Q: The target is a DUF4232 domain-containing protein from Amycolatopsis.

Target sequence: MTASGLPACPASQLSGRLRPGSPEVGHRRATLEVTNRGDSPCALNGYGDLRLLGADARTVPTDAWRQPHPAATEVVLDPGEAAVRELRWSARPGKGEPADGPCQPEAVRLEVTPPDQAESFGVPWSLGPVCRGGWIAGGAFTESTSNARP

Starting binder: GELSEEEQEELDIAWSEFMDFMMEDEDIVSYAKKDKKFKKLVKNMSEDEIYDFVDDVQKEYMKKLDKNPKIPPSPDNFYKFLEKKLKEKAAQ

Computed backbone of the complex, before any changes:
């Protein structure tokens, strides 16, 4: 149960997509948008977990980090509503990684475990290798808001 | 009240830049190997041991910042924390 008295969103009630940000040298950014595809409200509070998967459902090394600002707050999702996490990751090879080819095996899927849940759902990943052993950081879930993107 | 929009944007920028700094563990390790003070503290550690220790300290420091998310993060304060942890290790 969450502070609102609603159940925490189970993975089976969620779907997600990634909206890439502008590319930068050495670093990449994307918005993970997660939608309540069920028929009842639920809540998200915090971070959950992320794991990168390759083409054969093999785990790609992943080292997920939490960005603690803005502070986590509860996000209530009515059916059809979305929450977002802002993600960033390294595109610069880390310790022991090839400098002249892909730093890691390329992921094809991001496996997302919602806060306080054991089960996950998948999101297609087409954003390239995640370097430094899969170093990927994100803020907590926040309400989906308009931003300045065209 | 709370932070102004301008102050909030500055904090967002500081966190974004700090997370980029934390990603660059090669630069942090290189600094520790070259800086006069840190060089002495890591003298008996292999490069892999330094990377692993920095990773542990980064995680501990992030937990510390999670308790106070309105305080802007700072690379200088990270290096002070790293120095403290290296001195604690050397005293054991």
């Amino acid at each position: 149960m969450t502070a609102s008295g609603l159940p925490a969103c189970p993975a089976s009630q969620l779907s997600g997509r990634l909206r890439p940000g502008s590319p930068e040298v050495g670093h990449r950014r994307a918005t993970l948008e997660v939608t309540n595809r069920g028929d009842s409200p639920c809540a998200l509070n915090g971070y959950g977990d992320l794991r990168l998967l390759g083409a054969d459902a093999r785990t790609v090394p992943t080292d997920a980090w939490r960005q603690p600002h803005p502070a986590a707050t509860e996000v209530v999702l009515d059916p059809g509503e979305a929450a977002v996490r802002e993600l960033r990751w390294s595109a610069r090879p880390g310790k022991g990684e090839p400098a002249d080819g892909p730093c890691q095996p390329e992921a094809v899927r991001l496996e997302v475990t919602p806060p306080d849940q054991a089960e996950s759902f998948g999101v297609p990943w087409s954003l390239g290798p995640v370097c430094r052993g899969g170093w990927i950081a994100g803020g907590a879930f926040t309400e989906s808001t308009s931003n300045a993107r065209p | 009240g709370e932070l102004s929009e301008e102050e909030q944007e500055e904090l967002d920028i500081a966190w974004s830049e700090f997370m980029d700094f934390m990603m660059e563990d090669e630069d942090i390790v290189s600094y520790a190997k070259k800086d006069k003070k840190f060089k002495k503290l890591v003298k008996n550690m292999s490069e892999d041991e330094i990377y692993d220790f920095v990773d542990d300290v980064q995680k501990e420091y992030m937990k510390k910042l999670d308790k106070n998310p309105k305080i802007p993060p700072s690379p200088d304060n990270f290096y002070k924390f790293l120095e403290k942890k290296l001195k604690e290790k050397a005293a054991q």

A: All structures and binding outcomes here are computed predictions, not measurements.

Q: The first trial is E24D, in a binder loop. The glutamate hydrogen-bonds to the target's H27 and forms a salt bridge with its R92. What does shortening it do?

A: The design scores above the start and becomes the template, the best design so far, on which further substitutions are made. Aspartate keeps both interactions and also packs against both target residues, so the shorter acid probably fits more snugly.

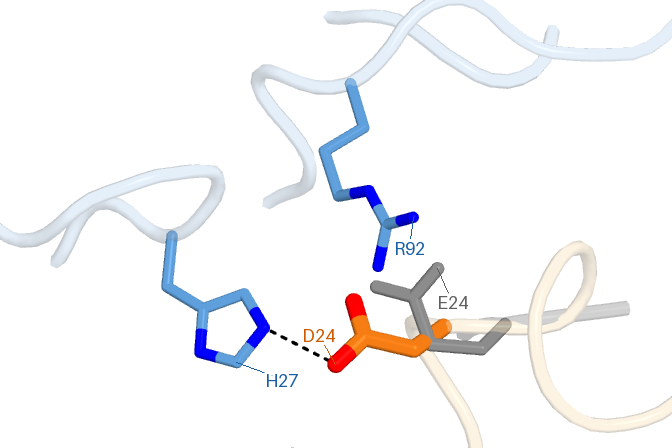
E24D beside the target's H27 and R92, with the old side chain gray, the new one orange and target residues blue. Dashes in these pictures mark polar contacts in a single prediction; the description keeps to bonds found in a majority of the models.

Q: What about E26R+Y51F+M62F? The binder's E26 pairs with the target's R92, Y51 rests on its K95, and M62 on its W65.

A: This is a poorer predicted binder than the template. F51 shifts to R92 and F62 touches both W65 and W135, but R26 puts a positive charge beside R92. Repulsion is a plausible cause, though it is not tested separately.

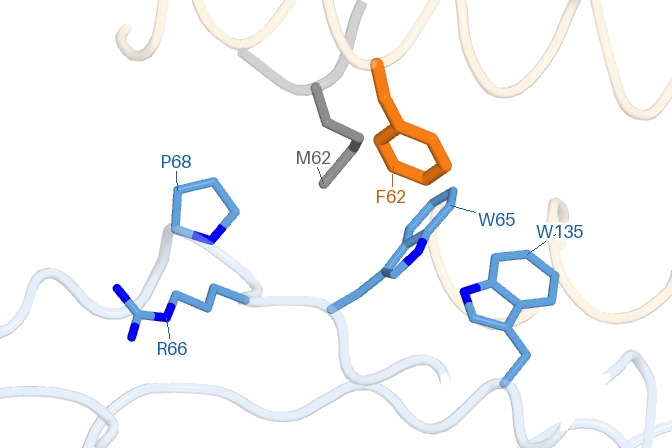
M62F with the target's W65, R66, P68 and W135.

Q: D66Y replaces a helix 4 aspartate that lies against the target's P68. Does a ring matter there?

A: It scores level with the template and is not kept. Tyrosine packs on the target's W65 and R66 and hydrogen-bonds to the R66 backbone, while the binder's W15 loses the target's Q67. Gains and losses may cancel.

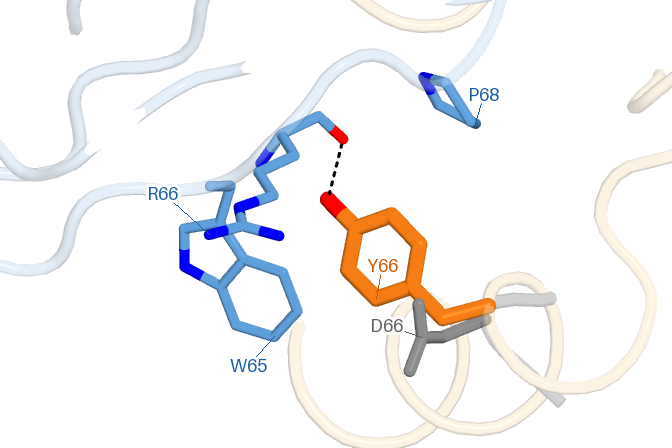
D66Y with the target's W65, R66 and P68, the old binder overlaid on the new pose.

Q: D27A+D52Q+D55H removes three binder acids, which pair with the target's R92, K95 and R132, respectively. D55 also sits near the target's negative D63.

A: The result falls far below the template. A27 and Q52 make no lasting contact, and H55 has only a hydrogen bond to R132. Losing three salt bridges at once probably costs too much, although the binder's E47 picks up K95.

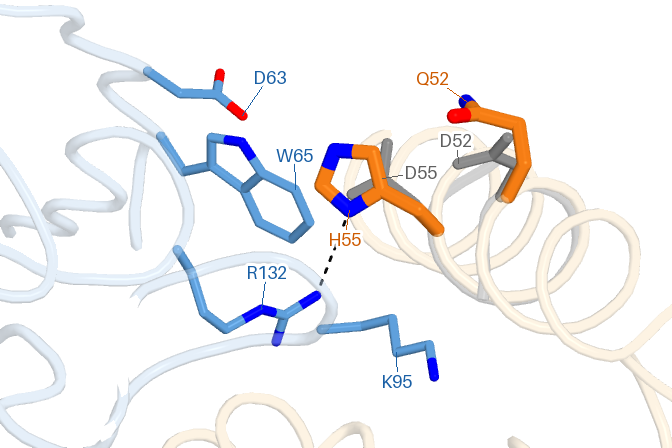
D55H and D52Q with the target's D63, W65, K95 and R132.

Q: And D12N+D20N+D27T? D12 hydrogen-bonds to the target's H69 and D27 pairs with its R92. D20 bridges to its R29 and R88, touches its H27 and lies near its E24.

A: That makes a much poorer predicted binder. N12 moves to the target's P70, T27 loses steady contact, and N20 keeps only hydrogen bonds to the two arginines. Neutral groups probably serve these basic residues less well, but the loss cannot be assigned to one position.

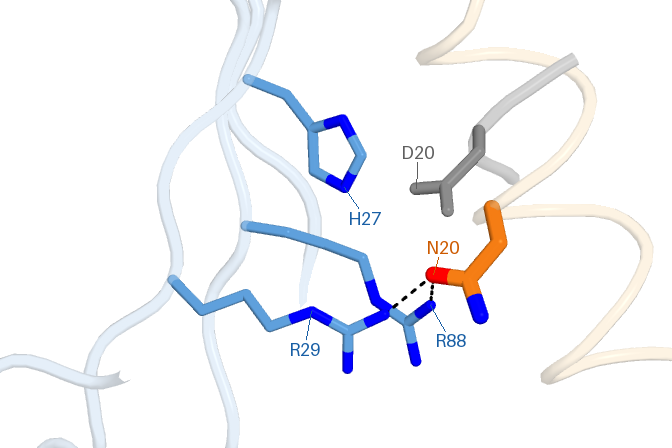
D20N with the target's H27, R29 and R88.

Q: D25A trims a helix 2 residue that both packs against the target's R132 and forms a salt bridge with it. How does that fare?

A: It scores below the template. Alanine only grazes R132, giving up charge pairing and packing together. The position seems to need enough side chain to engage the arginine, though this doesn't show that it must be charged.

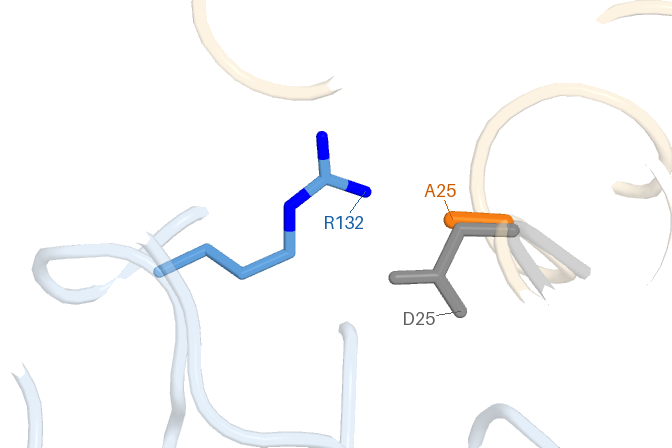
D25A with the target's R132, the old binder overlaid on the new pose.

Q: Next is D20Q+Q58Y+M62K. D20 holds the target's R29 and R88, Q58 hydrogen-bonds to its R132, and both Q58 and M62 lean on its W65.

A: The design lands far below the template. Q20 leaves the arginines for a hydrogen bond to the target's E24. Y58 packs on W65 and W135 but drops R132, which also loses its bridge to the binder's D55, and K62 stays on W65. Releasing three arginines probably outweighs the added aromatic contact.

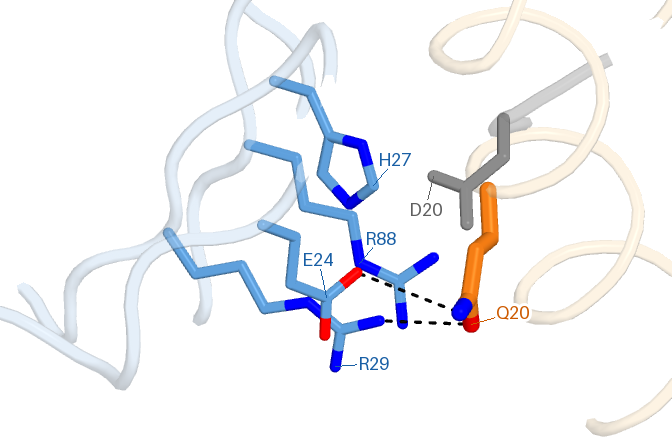
D20Q with the target's E24, H27, R29 and R88.

Q: What happens with M62H alone, where methionine packs on the target's W65?

A: The predicted binder is poorer. Histidine still touches W65, while the binder's Q8 loses its hydrogen bond to the target's H69. The contacts explain little, but a rigid, polar ring may suit the tryptophan less than a nonpolar chain does.

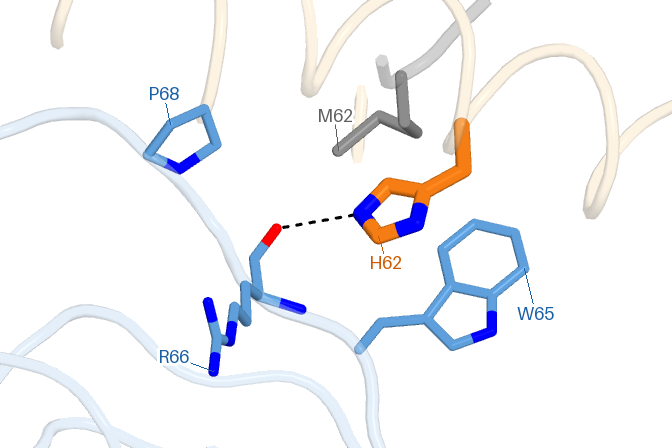
M62H with the target's W65, R66 and P68.

Q: In M19L+Y51E+K59N, M19 starts against the target's Q67, R88 and W135, and Y51 against its K95. K59 touches its W65 and pairs with its D63.

A: This scores below the template. Leucine keeps Q67 and R88 but misses W135, E51 finds no stable partner, and N59 loses the salt bridge and hardly reaches W65. Thinner coverage of the two tryptophans may contribute.

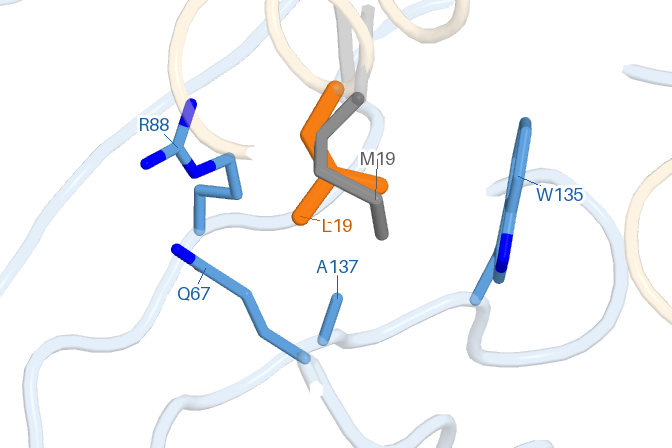
M19L with the target's Q67, R88, W135 and A137.

Q: M22E puts an acid at the end of helix 1, where methionine has a backbone hydrogen bond with the target's R132. What follows?

A: A far poorer predicted binder. Glutamate forms a salt bridge with R132 and packs on the target's W135, but the binder's D25 loses its hold on R132. The new bridge thus only replaces an old one, and setting a charge against tryptophan probably carries a cost for shedding water.

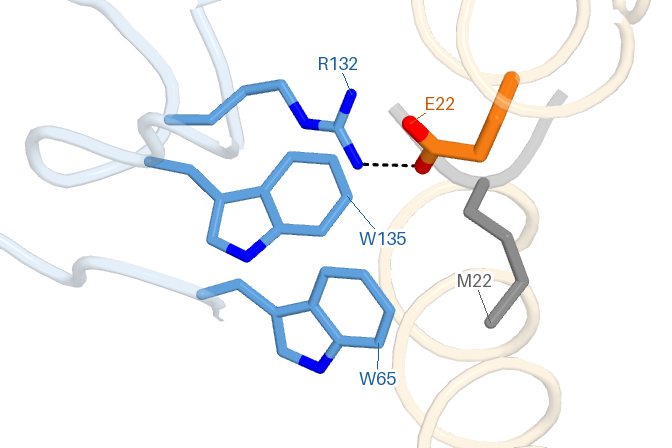
M22E with the target's W65, R132 and W135.

Q: How about E26Q+D52N+M62L? The two acids pair with the target's R92 and K95, respectively, and M62 packs on its W65.

A: It scores above the template and replaces it, so all three substitutions join E24D. Q26 only brushes R92, N52 packs on K95, and L62 spans W65 and W135. The binder's D24 also gains a hydrogen bond to the target's G26 backbone. Wider nonpolar contact may help, and those two salt bridges appear dispensable here.

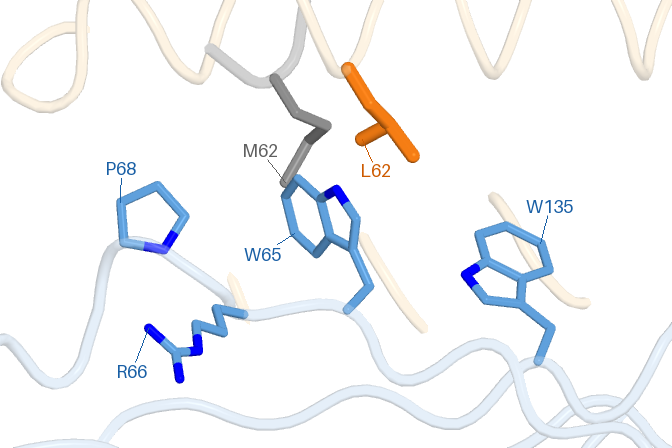
M62L with the target's W65, R66, P68 and W135.

Q: S16E+D20S+N52D moves an acid along helix 1 and restores another in helix 4. S16 hydrogen-bonds to the target's R88, D20 engages its H27, R29 and R88, and N52 rests on its K95.

A: The design comes in below the template. E16 takes over both arginine bridges and S20 hydrogen-bonds to the same pair, but S20 doesn't contact H27. D52 merely packs on K95. An acid one turn away seems an incomplete substitute for D20, though the reversal at 52 could also matter.

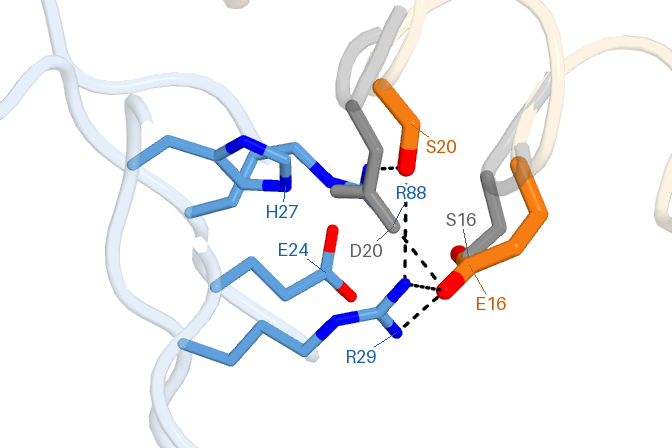
D20S and S16E with the target's E24, H27, R29 and R88.

Q: Then D20T+M22R+Y51A? D20 has those same partners, M22 now skims the target's R132 and W135, and Y51 lies on its R92.

A: It scores far below the template. The predicted pose is too uncertain to read contacts from. Removing an acid and adding an arginine opposite an arginine-rich surface may be responsible.

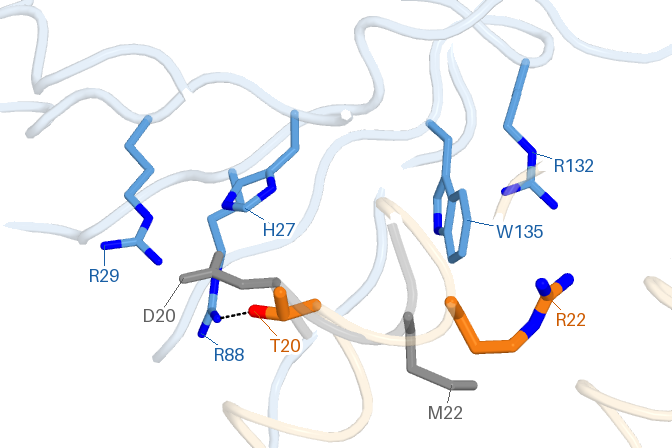
D20T and M22R with the target's H27, R29, R88, R132 and W135.

Q: Consider D24A+D25G+Y51H. D24 hydrogen-bonds to the target's H27 and G26 backbone, D25 bridges to its R92 and R132, and Y51 packs on its R92.

A: This is a poorer predicted binder. H51 keeps R92 and adds a hydrogen bond to it, but A24 and G25 make only glancing contacts. Stripping those two side chains is the likely cost, and glycine may also loosen the start of helix 2.

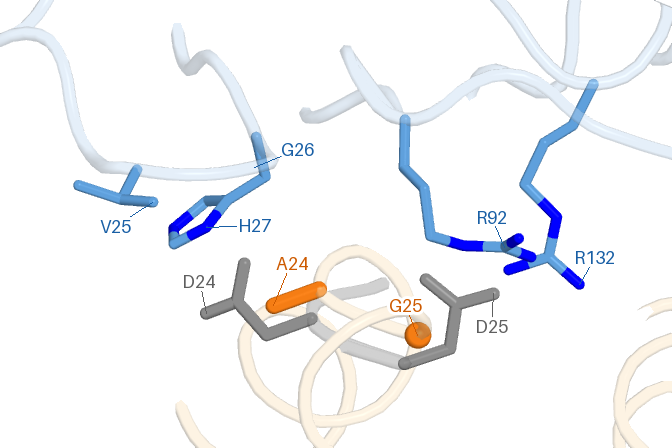
D24A and D25G with the target's V25, G26, H27, R92 and R132.

Q: D24E+Q26E+N52D restores three starting residues and keeps L62. D24 bonds to the target's G26 and H27, Q26 brushes its V25, G26 and R92, and N52 touches its K95.

A: The combination scores below the template. E24 keeps the H27 hydrogen bond but loses the one to G26, while E26 and D52 pack on R92 and K95 without forming salt bridges. This fits the earlier preference for aspartate at 24, and suggests that extra negative charge is not useful in itself.

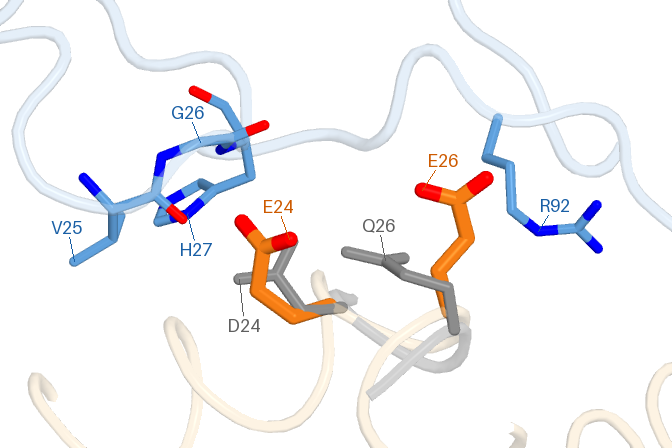
D24E and Q26E with the target's V25, G26, H27 and R92.

Q: What does M22H do, given that methionine only lightly touches the target's R132 and W135?

A: It drops the design far below the template. Histidine packs on W135, but the binder's S16 loses its hydrogen bond to the target's R88, and D20 loses the target's H27. As with glutamate, a polar group here seems to unsettle neighboring contacts.

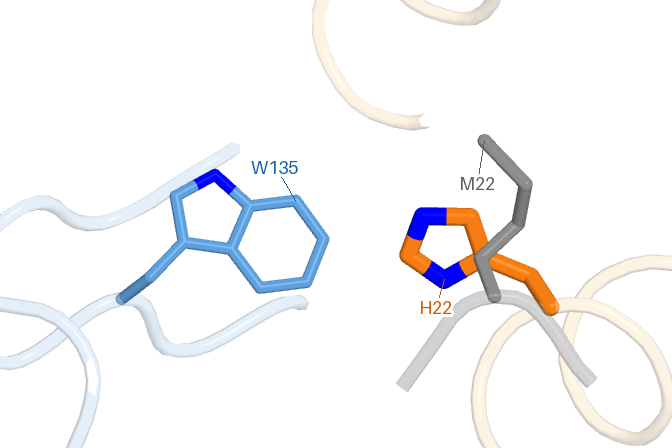
M22H with the target's W135.

Q: In W15H+M23Y+D24T, W15 covers the target's W65, P68 and H69, M23 sits among its H27, R88, W89 and W135, and D24 bonds to its G26 and H27. How does this compare?

A: It is a much poorer predicted binder. Y23 reaches further, hydrogen-bonding to the target backbone at W135 and A137. However, H15 retains only H69, T24 has no consistent contact, and the binder's M19 loses W135. These losses probably outweigh anything tyrosine offers.

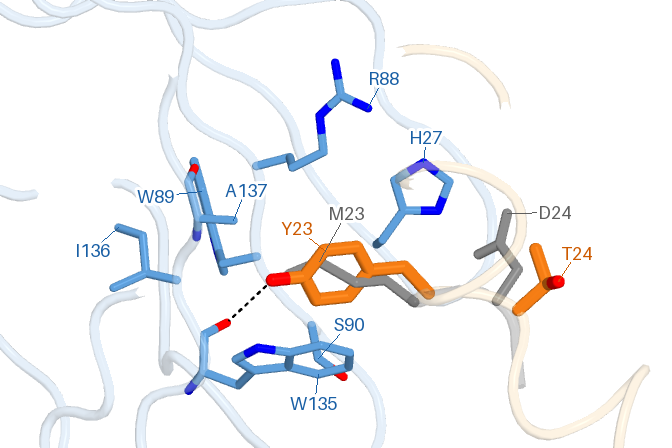
M23Y and D24T with the target's H27, R88, W89, S90, W135, I136 and A137.

Q: And M22I+D25L+Y51I? M22 skims the target's R132 and W135, D25 pairs with its R92 and R132, and Y51 packs on its R92.

A: This scores above the template, and all three are kept. I22 makes a backbone hydrogen bond with R132, L25 packs against that arginine, and I51 rests on the target's G94. Leucine may supply packing that alanine and glycine could not, making charge at 25 unnecessary, but none of the three can take sole credit.

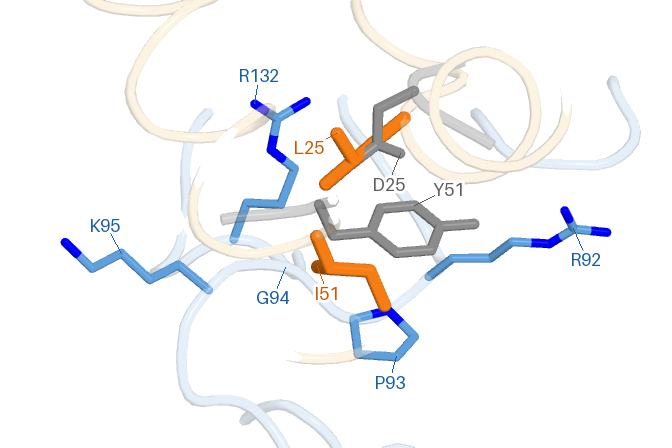
D25L and Y51I with the target's R92, P93, G94, K95 and R132.

Q: Which design is best overall?

A: That last one, M22I+E24D+D25L+E26Q+Y51I+D52N+M62L relative to the start. It is a far better predicted binder than the starting design, with a confidently modelled interface.

Final sequence: GELSEEEQEELDIAWSEFMDFIMDLQDIVSYAKKDKKFKKLVKNMSEDEIINFVDDVQKEYLKKLDKNPKIPPSPDNFYKFLEKKLKEKAAQ

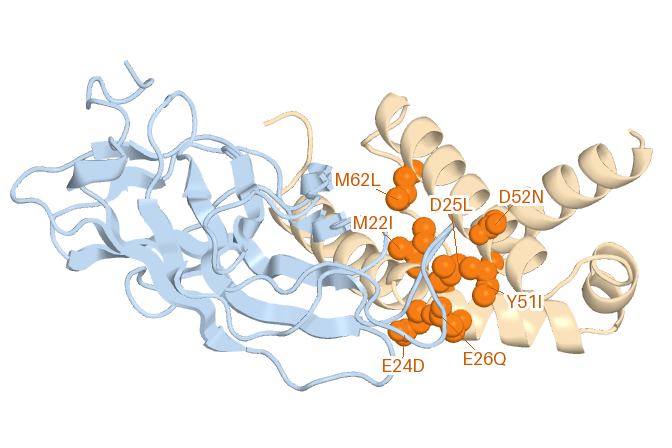
The final complex, with the target pale blue, the binder pale orange and side chains that differ from the start as orange spheres.

Q: So what does this target want from a binder?

A: The predictions favor nonpolar coverage of the target's W65 and W135, provided by the binder's W15, M19, M23 and L62, together with well-placed acids. D20 pairs with the target's R29 and R88, D24 meets its H27, and D55 and D56 pair with its R132 and K95. Every design lacking D20 scores lower, though each has other substitutions too.

Elsewhere, the favored binder has uncharged side chains: aliphatic ones at 22, 25 and 51, and amides at 26 and 52. Most of these arrive in groups, so their individual worth is uncertain. The predictions argue against polar or charged residues at 22, histidine at 62, very small residues at 25, and removing several salt bridges without gaining packing. Added contacts count for little when they displace existing ones.